Engineer: How does a nanobody grip a surface where charged side chains lie among small hydrophobic patches? Burying the greasy parts risks stripping water from the charges beside them. That is the problem on our target, a DUF982 domain-containing protein from an unclassified Mesorhizobium.

The target sequence is: MNVLGHEISDQTIDAALRWFPPERSFTFNDFQLALTRCGCPREVSDRAADRILQKARKAGTHVYSGGRWKRAKVRAL

The starting nanobody is: QVQLQESGGGLVQAGGSLRLSCAASGRTDYIYTVGWFRKAPGKEREFVAAIRIISGNIYYADSVKGRFAFSRDNAKNTVYLQMNSLKPEDTAVYYCVAISYDAFRLRSSDVYDYWGQGTQVTVSS

The predicted pose of the binder on its target:
């Protein structure tokens, strides 16, 4: 993923998504911090976090409610 | 939290077929990727196949593409690996694997949190 001229690796994104257990909700700022801890440059971390979370919502893996993000439940395998 | 139970392994002659099953139980409502890895003696764990549950997209290792078919039974929380045209080099312990997020690196063994006990597949000449 390229954000403002910075390449954010799939490894970085996967690591940040794993930061939060399935049951735990988190805020945008929680995810932005996790993303920087996993290697995203701080100067682009706001935009990267937004793009990742919006893609996750569109893909149906995450929902946003009450200022918090959480993983969506899967109905069946 | 999630238990994976493989079945269907066995001894088969080259050119034969086997169907592996993996039944998932426990906290399956957060499983976003399910797949298969295999481990042969003297080799590292190798990606075989995986499915992204929400999209339904299926991915295969090049070595099994066209011979193996991944499928699922939503009613039973079970996935299958149909293995056709088996070769001696397919001999391995096959592991059902799962993760609780939609990983970008689904071909890498280190992203999978849940592993079954494994089922032995032996393909004789």
């Amino acid at each position: 993923m390229n954000v403002l001229g910075h390449e954010i690796s799939d490894q970085t994104i996967d690591a940040a998504l794993r930061w939060f257990p399935p049951e735990r909700s988190f805020t945008f700022n929680d995810f932005q911090l996790a993303l920087t801890r996993c290697g995203c440059p701080r100067e682009v971390s706001d935009r990267a976090a937004d793009r990742i979370l919006q893609k996750a919502r569109k893909a149906g893996t995450h929902v946003y409610s009450g200022g918090r993000w959480k993983r969506a439940k899967v109905r069946a395998l | 939290q999630v238990q994976l139970q493989e079945s269907g392994g066995g001894l088969v002659q080259a050119g034969g077929s086997l169907r592996l099953s993996c039944a998932a139980s426990g906290r399956t409502d957060y499983i976003y990727t399910v797949g298969w890895f295999r481990k042969a003696p003297g080799k590292e764990r190798e990606f075989v196949a995986a499915i992204r549950i929400i999209s339904g997209n299926i991915y295969y290792a090049d070595s099994v593409k066209g011979r193996f078919a991944f499928s699922r039974d939503n009613a039973k929380n079970t996935v299958y690996l149909q293995m056709n045209s088996l070769k001696p080099e397919d001999t391995a312990v096959y592991y059902c694997v799962a993760i609780s997020y939609d990983a970008f690196r689904l071909r890498s063994s280190d992203v999978y949190d849940y592993w079954g006990q494994g089922t032995q597949v032996t393909v004789s000449s």

Analyst: All the structures and binding effects here are predicted by computation, and none is measured. Numbering runs sequentially along each chain, without an antibody scheme. The binder's CDR1 and CDR2 lie along the target's C-terminal stretch and Thr61, while CDR3 reaches the helix carrying Asp14 and Arg18. Each variant is compared with the baseline, the best design so far.

Engineer: What does glycine in place of the binder's Arg105 do?

Analyst: It scores about level, so the baseline stays. This CDR3 arginine rests against the target's Asp10 and Gln11, and its backbone hydrogen-bonds to Asp14. Glycine only grazes the aspartates, but the binder's Phe104 gains the target's Leu17 and Ile52, which may compensate.

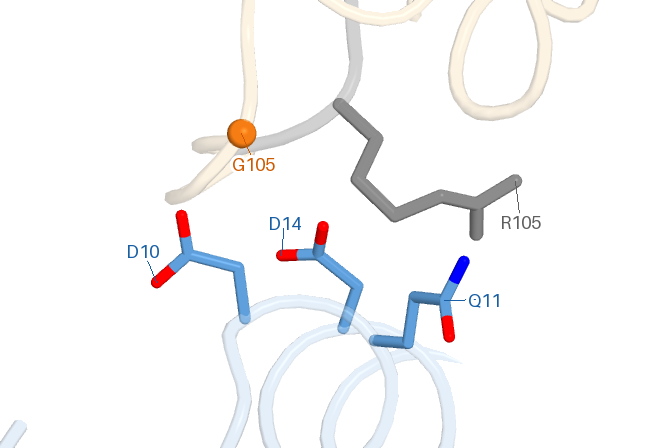
Glycine in place of Arg105 near the target's Asp10, Gln11 and Asp14, with the old side chain gray, the new orange and target residues blue. Dashes in these pictures mark polar contacts in a single prediction; the text goes by what most predictions agree on, which may be fewer bonds.

Engineer: And tryptophan in place of Asp29, with asparagine in place of Ile54?

Analyst: That scores below the baseline and is dropped. In CDR1, Asp29 makes a salt bridge to the target's Lys73 and a backbone hydrogen bond to Val74. In CDR2, Ile54 touches the target's Thr61. The variant has no reliable docking, so neither mutation can be singled out.

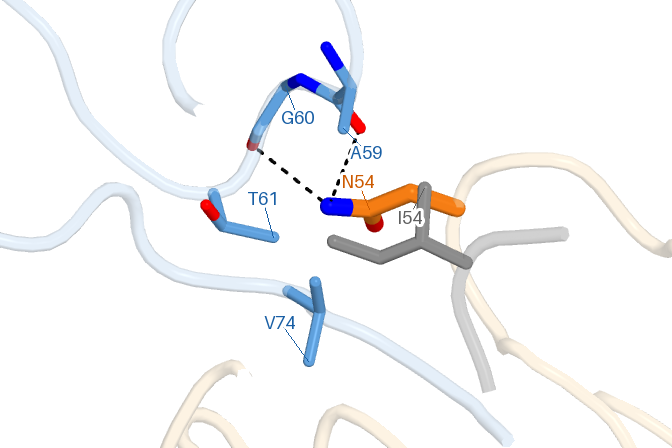
Asparagine in place of Ile54, near the target's Gly60, Thr61 and Val74.

Engineer: What about aspartate in place of Ser100 and leucine in place of Tyr101, both in CDR3?

Analyst: The pair scores above the baseline and replaces it. Asp100 keeps serine's backbone hydrogen bond to the target's Arg71 and adds a salt bridge. Leu101 gives up tyrosine's hydrogen bond to the target's Arg18, but still touches Asp14 and Arg18 and now reaches Leu17. Charge pairing, hydrophobic contact or both could be responsible.

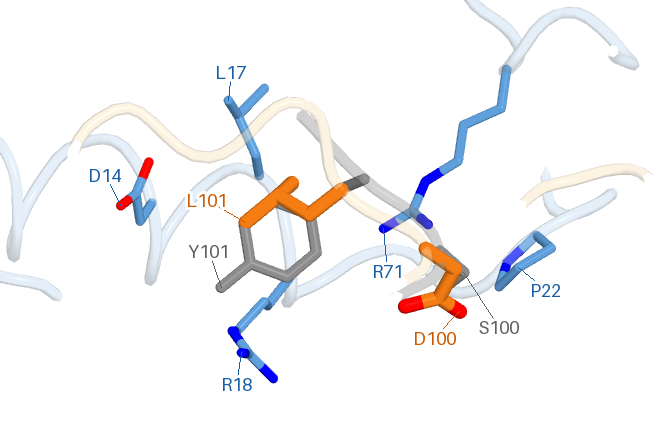
Leucine in place of Tyr101 and aspartate in place of Ser100, with the target's Asp14, Leu17, Arg18 and Arg71.

Engineer: How does leucine in place of Phe104 fare?

Analyst: It scores above the baseline and is carried forward. Both residues touch the target's Asp10, Ile13 and Asp14, with the same backbone hydrogen bond to Asp14. The binder's framework Asn74 gains a hydrogen bond to the target's Leu77 backbone, but the local contacts don't explain the improvement.

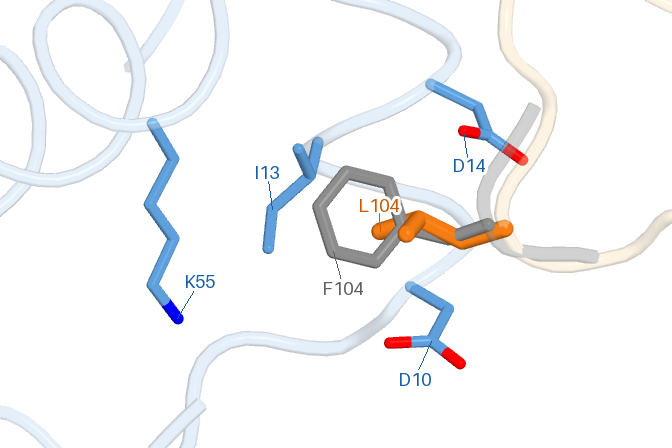
Leucine in place of Phe104, beside the target's Asp10, Ile13 and Asp14.

Engineer: Suppose we put phenylalanine in place of Asp102.

Analyst: The result falls below the baseline and is set aside. Aspartate touches only the target's Thr61, whereas the ring also reaches Leu17, Lys55, Ala56 and Ala59. However, the binder's Asp100 loses its salt bridge and Leu104 leaves the target's Asp10. Fitting the ring may strain the rest of this loop.

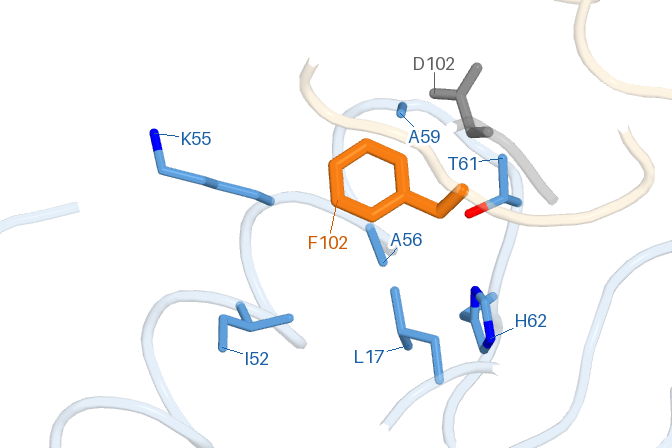
Phenylalanine in place of Asp102, among the target's Leu17, Lys55, Ala56, Ala59 and Thr61.

Engineer: And alanine in place of Ile99?

Analyst: It scores much the same, and Ile99 stays. This CDR3 isoleucine only brushes the target's Arg18, and alanine makes no lasting contact, so there seems little to lose.

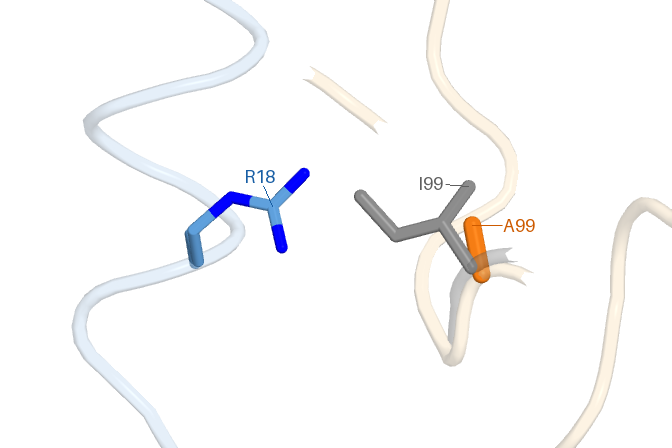
Alanine in place of Ile99, near the target's Arg18.

Engineer: Take tyrosine in place of Asp29, tryptophan in place of Tyr30 and methionine in place of Ile53.

Analyst: Together they score far below the baseline. Tyr29 cannot keep the salt bridge to the target's Lys73. Trp30 retains the target's Pro22, Arg71, Ala72 and Lys73 but loses Glu23, while Met53 touches Leu77 as isoleucine does. The binder's framework Arg72 also loses hydrogen bonds to the target's tail. Added bulk may shift the fit, though the mutations can't be separated.

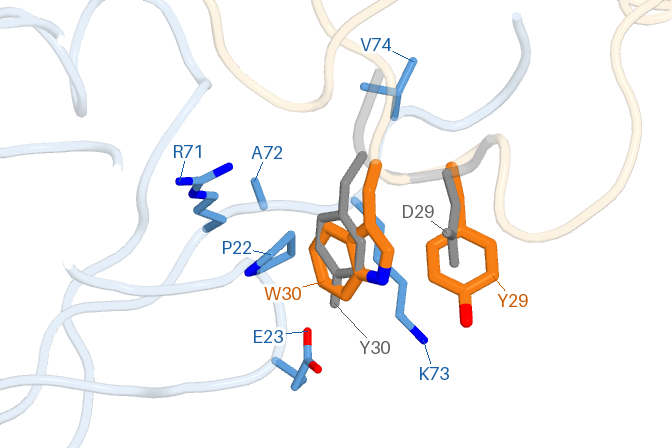
Tryptophan in place of Tyr30 and tyrosine in place of Asp29, with the target's Pro22, Glu23, Arg71 and Lys73.

Engineer: What of phenylalanine in place of Ile31, tyrosine in place of Ile54 and lysine in place of Leu104?

Analyst: This variant also scores far below, with no dependable binding arrangement. In the baseline, Ile31 meets the target's Leu77, Ile54 covers Gly60, Thr61 and Val74, and Leu104 touches Ile13 and nearby aspartates. Larger rings or a new charge could each disturb these contacts.

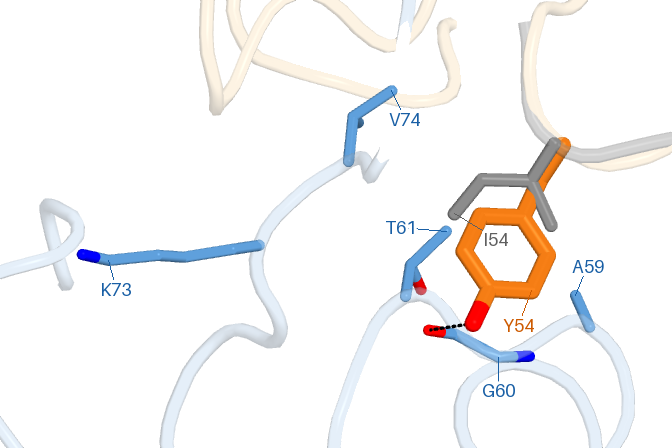
Tyrosine in place of Ile54, near the target's Gly60, Thr61 and Val74.

Engineer: How about serine in place of Asp100 and serine in place of Ala103?

Analyst: That scores above the baseline and becomes the new one. Ser100 loses the salt bridge to the target's Arg71 but keeps the backbone bond. Ala103 only skims the target's Asp14, while Ser103 hydrogen-bonds to it, and the binder's Leu104 withdraws from Ile13 and Asp14. A hydroxyl suits a carboxylate, but its contribution isn't isolated.

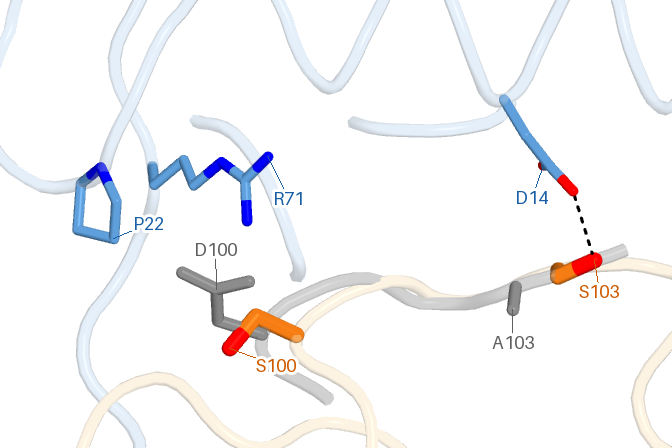
Serine in place of both Asp100 and Ala103, with the target's Asp14 and Arg71.

Engineer: On this baseline, what does glycine in place of Arg105 do?

Analyst: Here it scores below, so arginine stays. Contact with the target's Gln11 disappears and Asp10 is only grazed. Unlike before, residue 104 gains nothing in return, which may explain the difference.

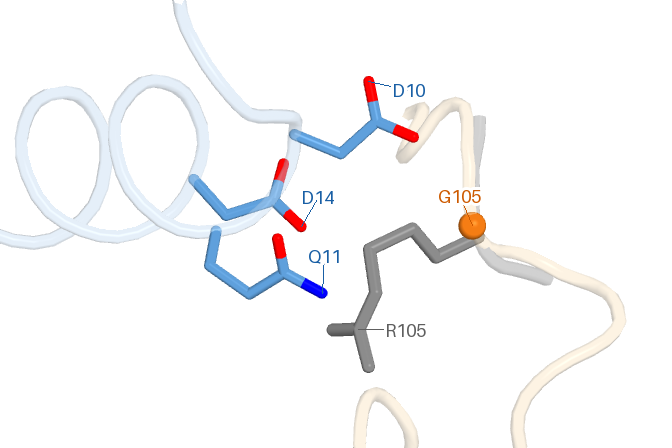
Glycine in place of Arg105, near the target's Asp10, Gln11 and Asp14.

Engineer: And threonine in place of Tyr30?

Analyst: It lands far below the baseline. The CDR1 tyrosine spans the target's Pro22, Arg71, Ala72 and Lys73, and threonine keeps only Pro22. It is probably too short to bridge those stretches.

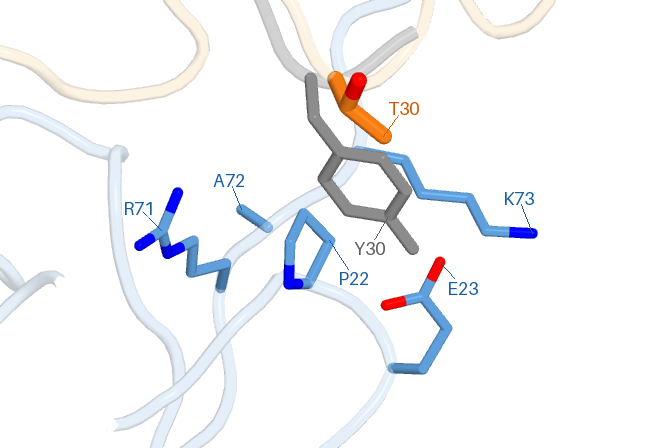
Threonine in place of Tyr30, with the target's Pro22, Arg71, Ala72 and Lys73.

Engineer: What about leucine in place of Tyr30?

Analyst: Leucine scores far below too, again reaching only the target's Pro22. Hydrophobicity alone seems insufficient. A flat ring can lie along the carbon stems of arginine and lysine, although the earlier tryptophan variant leaves it uncertain whether other rings would serve.

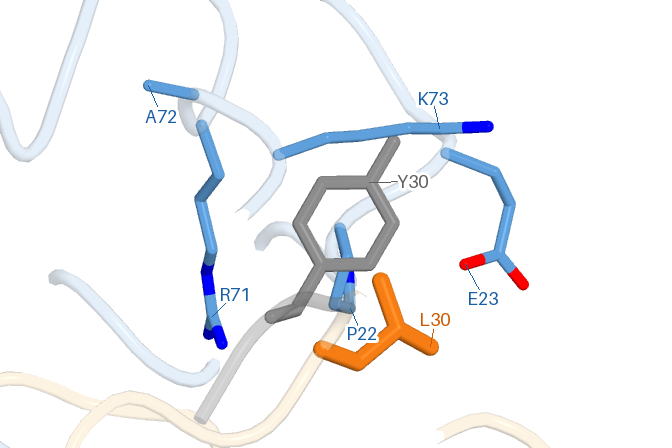
Leucine in place of Tyr30, with the target's Pro22, Arg71, Ala72 and Lys73.

Engineer: Does glycine in place of Asp29 matter?

Analyst: It scores roughly even, and Asp29 is retained. In this baseline the aspartate's only steady contact is its backbone hydrogen bond to the target's Val74, which glycine can make too.

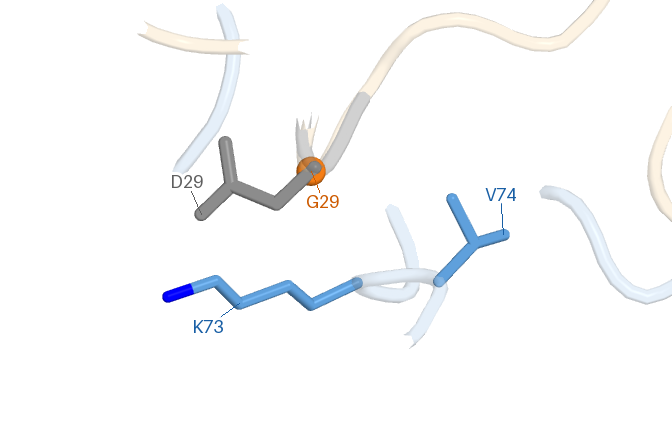
Glycine in place of Asp29, beside the target's Lys73 and Val74.

Engineer: Consider tyrosine in place of both Asp29 and Leu104.

Analyst: The combination scores below the baseline. Tyr29 keeps the backbone bond and adds the target's Lys73. Tyr104 keeps Asp10 and adds Ile13 and a backbone hydrogen bond to Asp14. Those gains leave the decline unexplained.

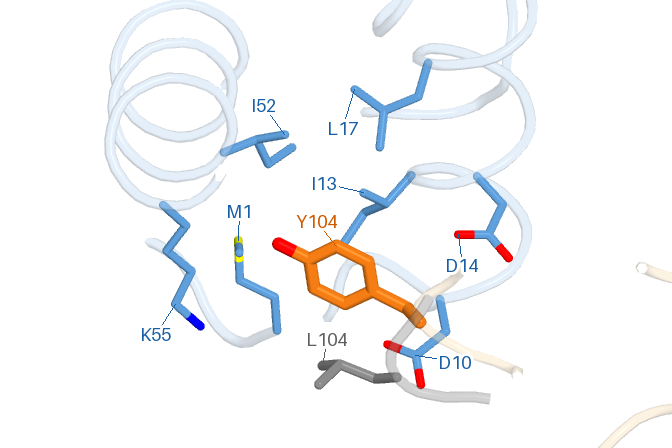
Tyrosine in place of Leu104, near the target's Asp10, Ile13 and Asp14.

Engineer: And aspartate in place of Thr28, with lysine in place of Ser103?

Analyst: Those score far below, without a credible docked structure. Thr28 in CDR1 hardly reaches the target's Val74 and Leu77, while Ser103 bonds to Asp14. Lysine could complement that charge yet be too long to fit, but either mutation might be responsible.

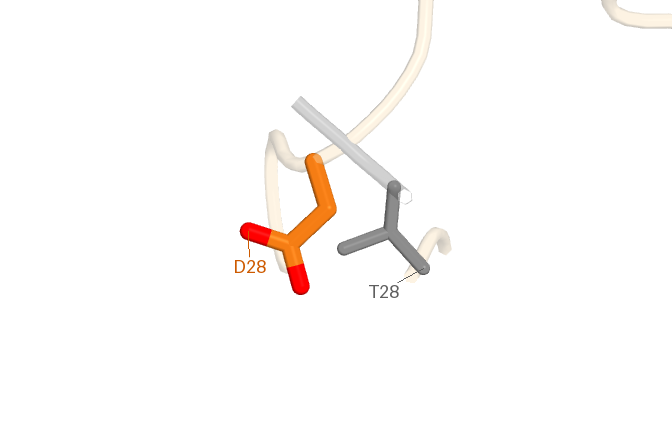
Aspartate in place of Thr28, with no target residue close enough to draw.

Engineer: What happens with methionine in place of Asp29 and aspartate in place of both Ser100 and Leu101?

Analyst: The variant scores far below the baseline, and its position on the target is uncertain. Asp29 and Ser100 bond through their backbones to the target's Val74 and Arg71. My suspicion falls on Asp101, which would put a charge against the target's Leu17 and Asp14 where leucine sits, but it isn't tested alone.

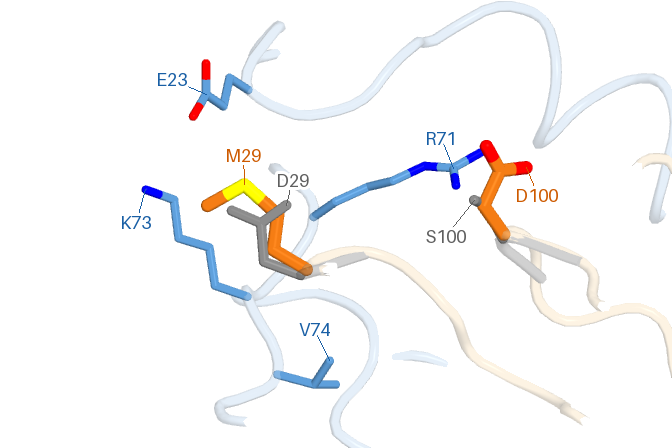
Methionine in place of Asp29 and aspartate in place of Ser100, laid onto the earlier design's pose near the target's Arg71, Lys73 and Val74.

Engineer: How do asparagine in place of Asp102 and alanine in place of Ser103 compare?

Analyst: They score below the baseline. Asn102 touches the target's Thr61 as aspartate does. Ala103 loses the hydrogen bond to the target's Asp14, although the binder's Leu104 regains Ile13 and Asp14. This fits a useful serine hydroxyl, without excluding a cost from asparagine.

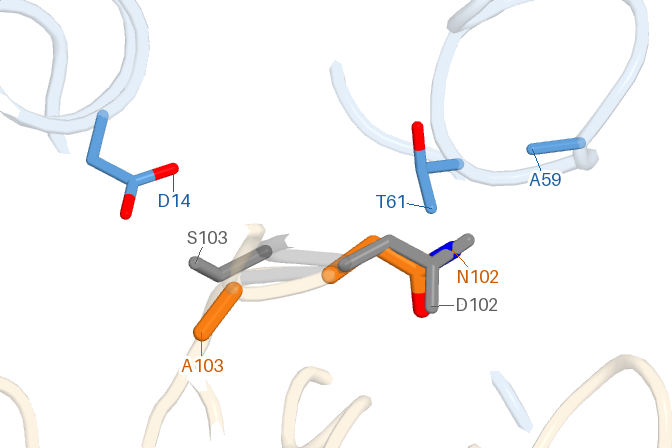
Asparagine in place of Asp102 and alanine in place of Ser103, with the target's Asp14 and Thr61.

Engineer: And threonine in place of Tyr32, with histidine in place of Ser103?

Analyst: That pair comes in far below the baseline. Tyr32 in CDR1 hydrogen-bonds to the backbones of the target's Thr61 and Ala72 and touches Val74. Threonine keeps only a contact with Thr61. Since His103 still bonds to the target's Asp14, the missing tyrosine is the likelier cause.

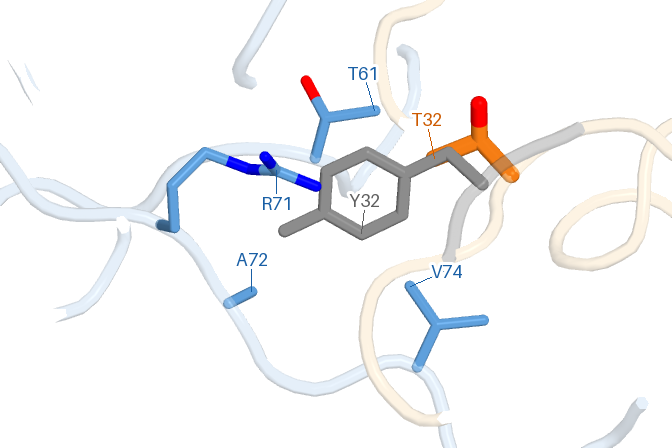
Threonine in place of Tyr32, with the target's Thr61, Ala72 and Val74.

Engineer: What about aspartate in place of Ser100, phenylalanine in place of Asp102 and glycine in place of Arg105?

Analyst: This scores above the baseline and takes over. Asp100 keeps the backbone bond to the target's Arg71, without a salt bridge. Phe102 extends from Thr61 to the target's Leu17, Lys55, Ala56 and Ala59. Gly105 largely releases Asp10 and Gln11, and the binder's Leu104 moves to Lys55. Phenylalanine and glycine have each scored below a baseline alone, so context matters. Glycine's flexibility, or the serine now at 103, may help the loop seat the ring.

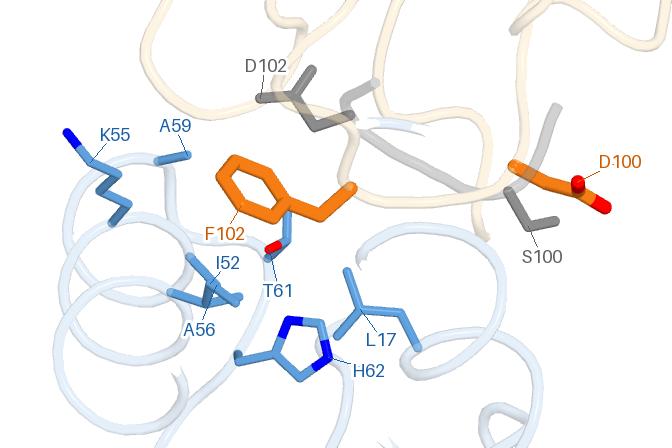
Phenylalanine in place of Asp102 and aspartate in place of Ser100, with the target's Leu17, Lys55, Ala56, Ala59 and Thr61.

Engineer: Where does that leave the design?

Analyst: That variant is the best overall, scoring far above the start with a confidently predicted interface. It carries Asp100, Leu101, Phe102, Ser103, Leu104 and Gly105, all in CDR3.

Its sequence is: QVQLQESGGGLVQAGGSLRLSCAASGRTDYIYTVGWFRKAPGKEREFVAAIRIISGNIYYADSVKGRFAFSRDNAKNTVYLQMNSLKPEDTAVYYCVAIDLFSLGLRSSDVYDYWGQGTQVTVSS

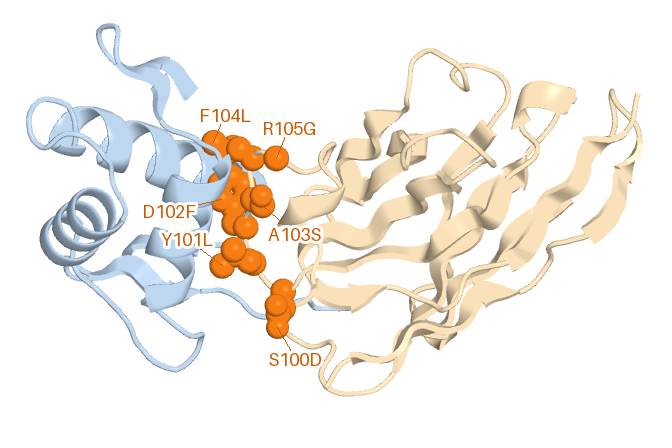
The final complex, with the target pale blue, the binder pale orange and side chains that differ from the start as orange spheres.

Engineer: So what does this target want from a binder?

Analyst: The predictions favor keeping the binder's Tyr30 across the target's Pro22, Ala72 and Lys73, and probably Tyr32, with its ring and hydroxyl, between Thr61 and Ala72. The best design also keeps isoleucines at 31, 53 and 54 against the target's Thr61, Val74 and Leu77, and Asp113 paired with Arg18. Binder positions 29 and 100 contribute mainly through their backbones.

In CDR3, the predictions favor leucine at 101 against the target's Leu17, a small hydrogen-bonding side chain at 103 for Asp14, and leucine at 104. Phenylalanine at 102 suits the patch around the target's Ala56 and Ala59, but scores well only alongside Ser103 and Gly105. They argue against shrinking the CDR1 tyrosines and, less certainly, against crowding CDR1 and CDR2 with bulkier residues or putting charges at 101, 103 or 104. Extra contacts alone don't ensure stronger predicted binding, so judge each mutation together with the loop around it.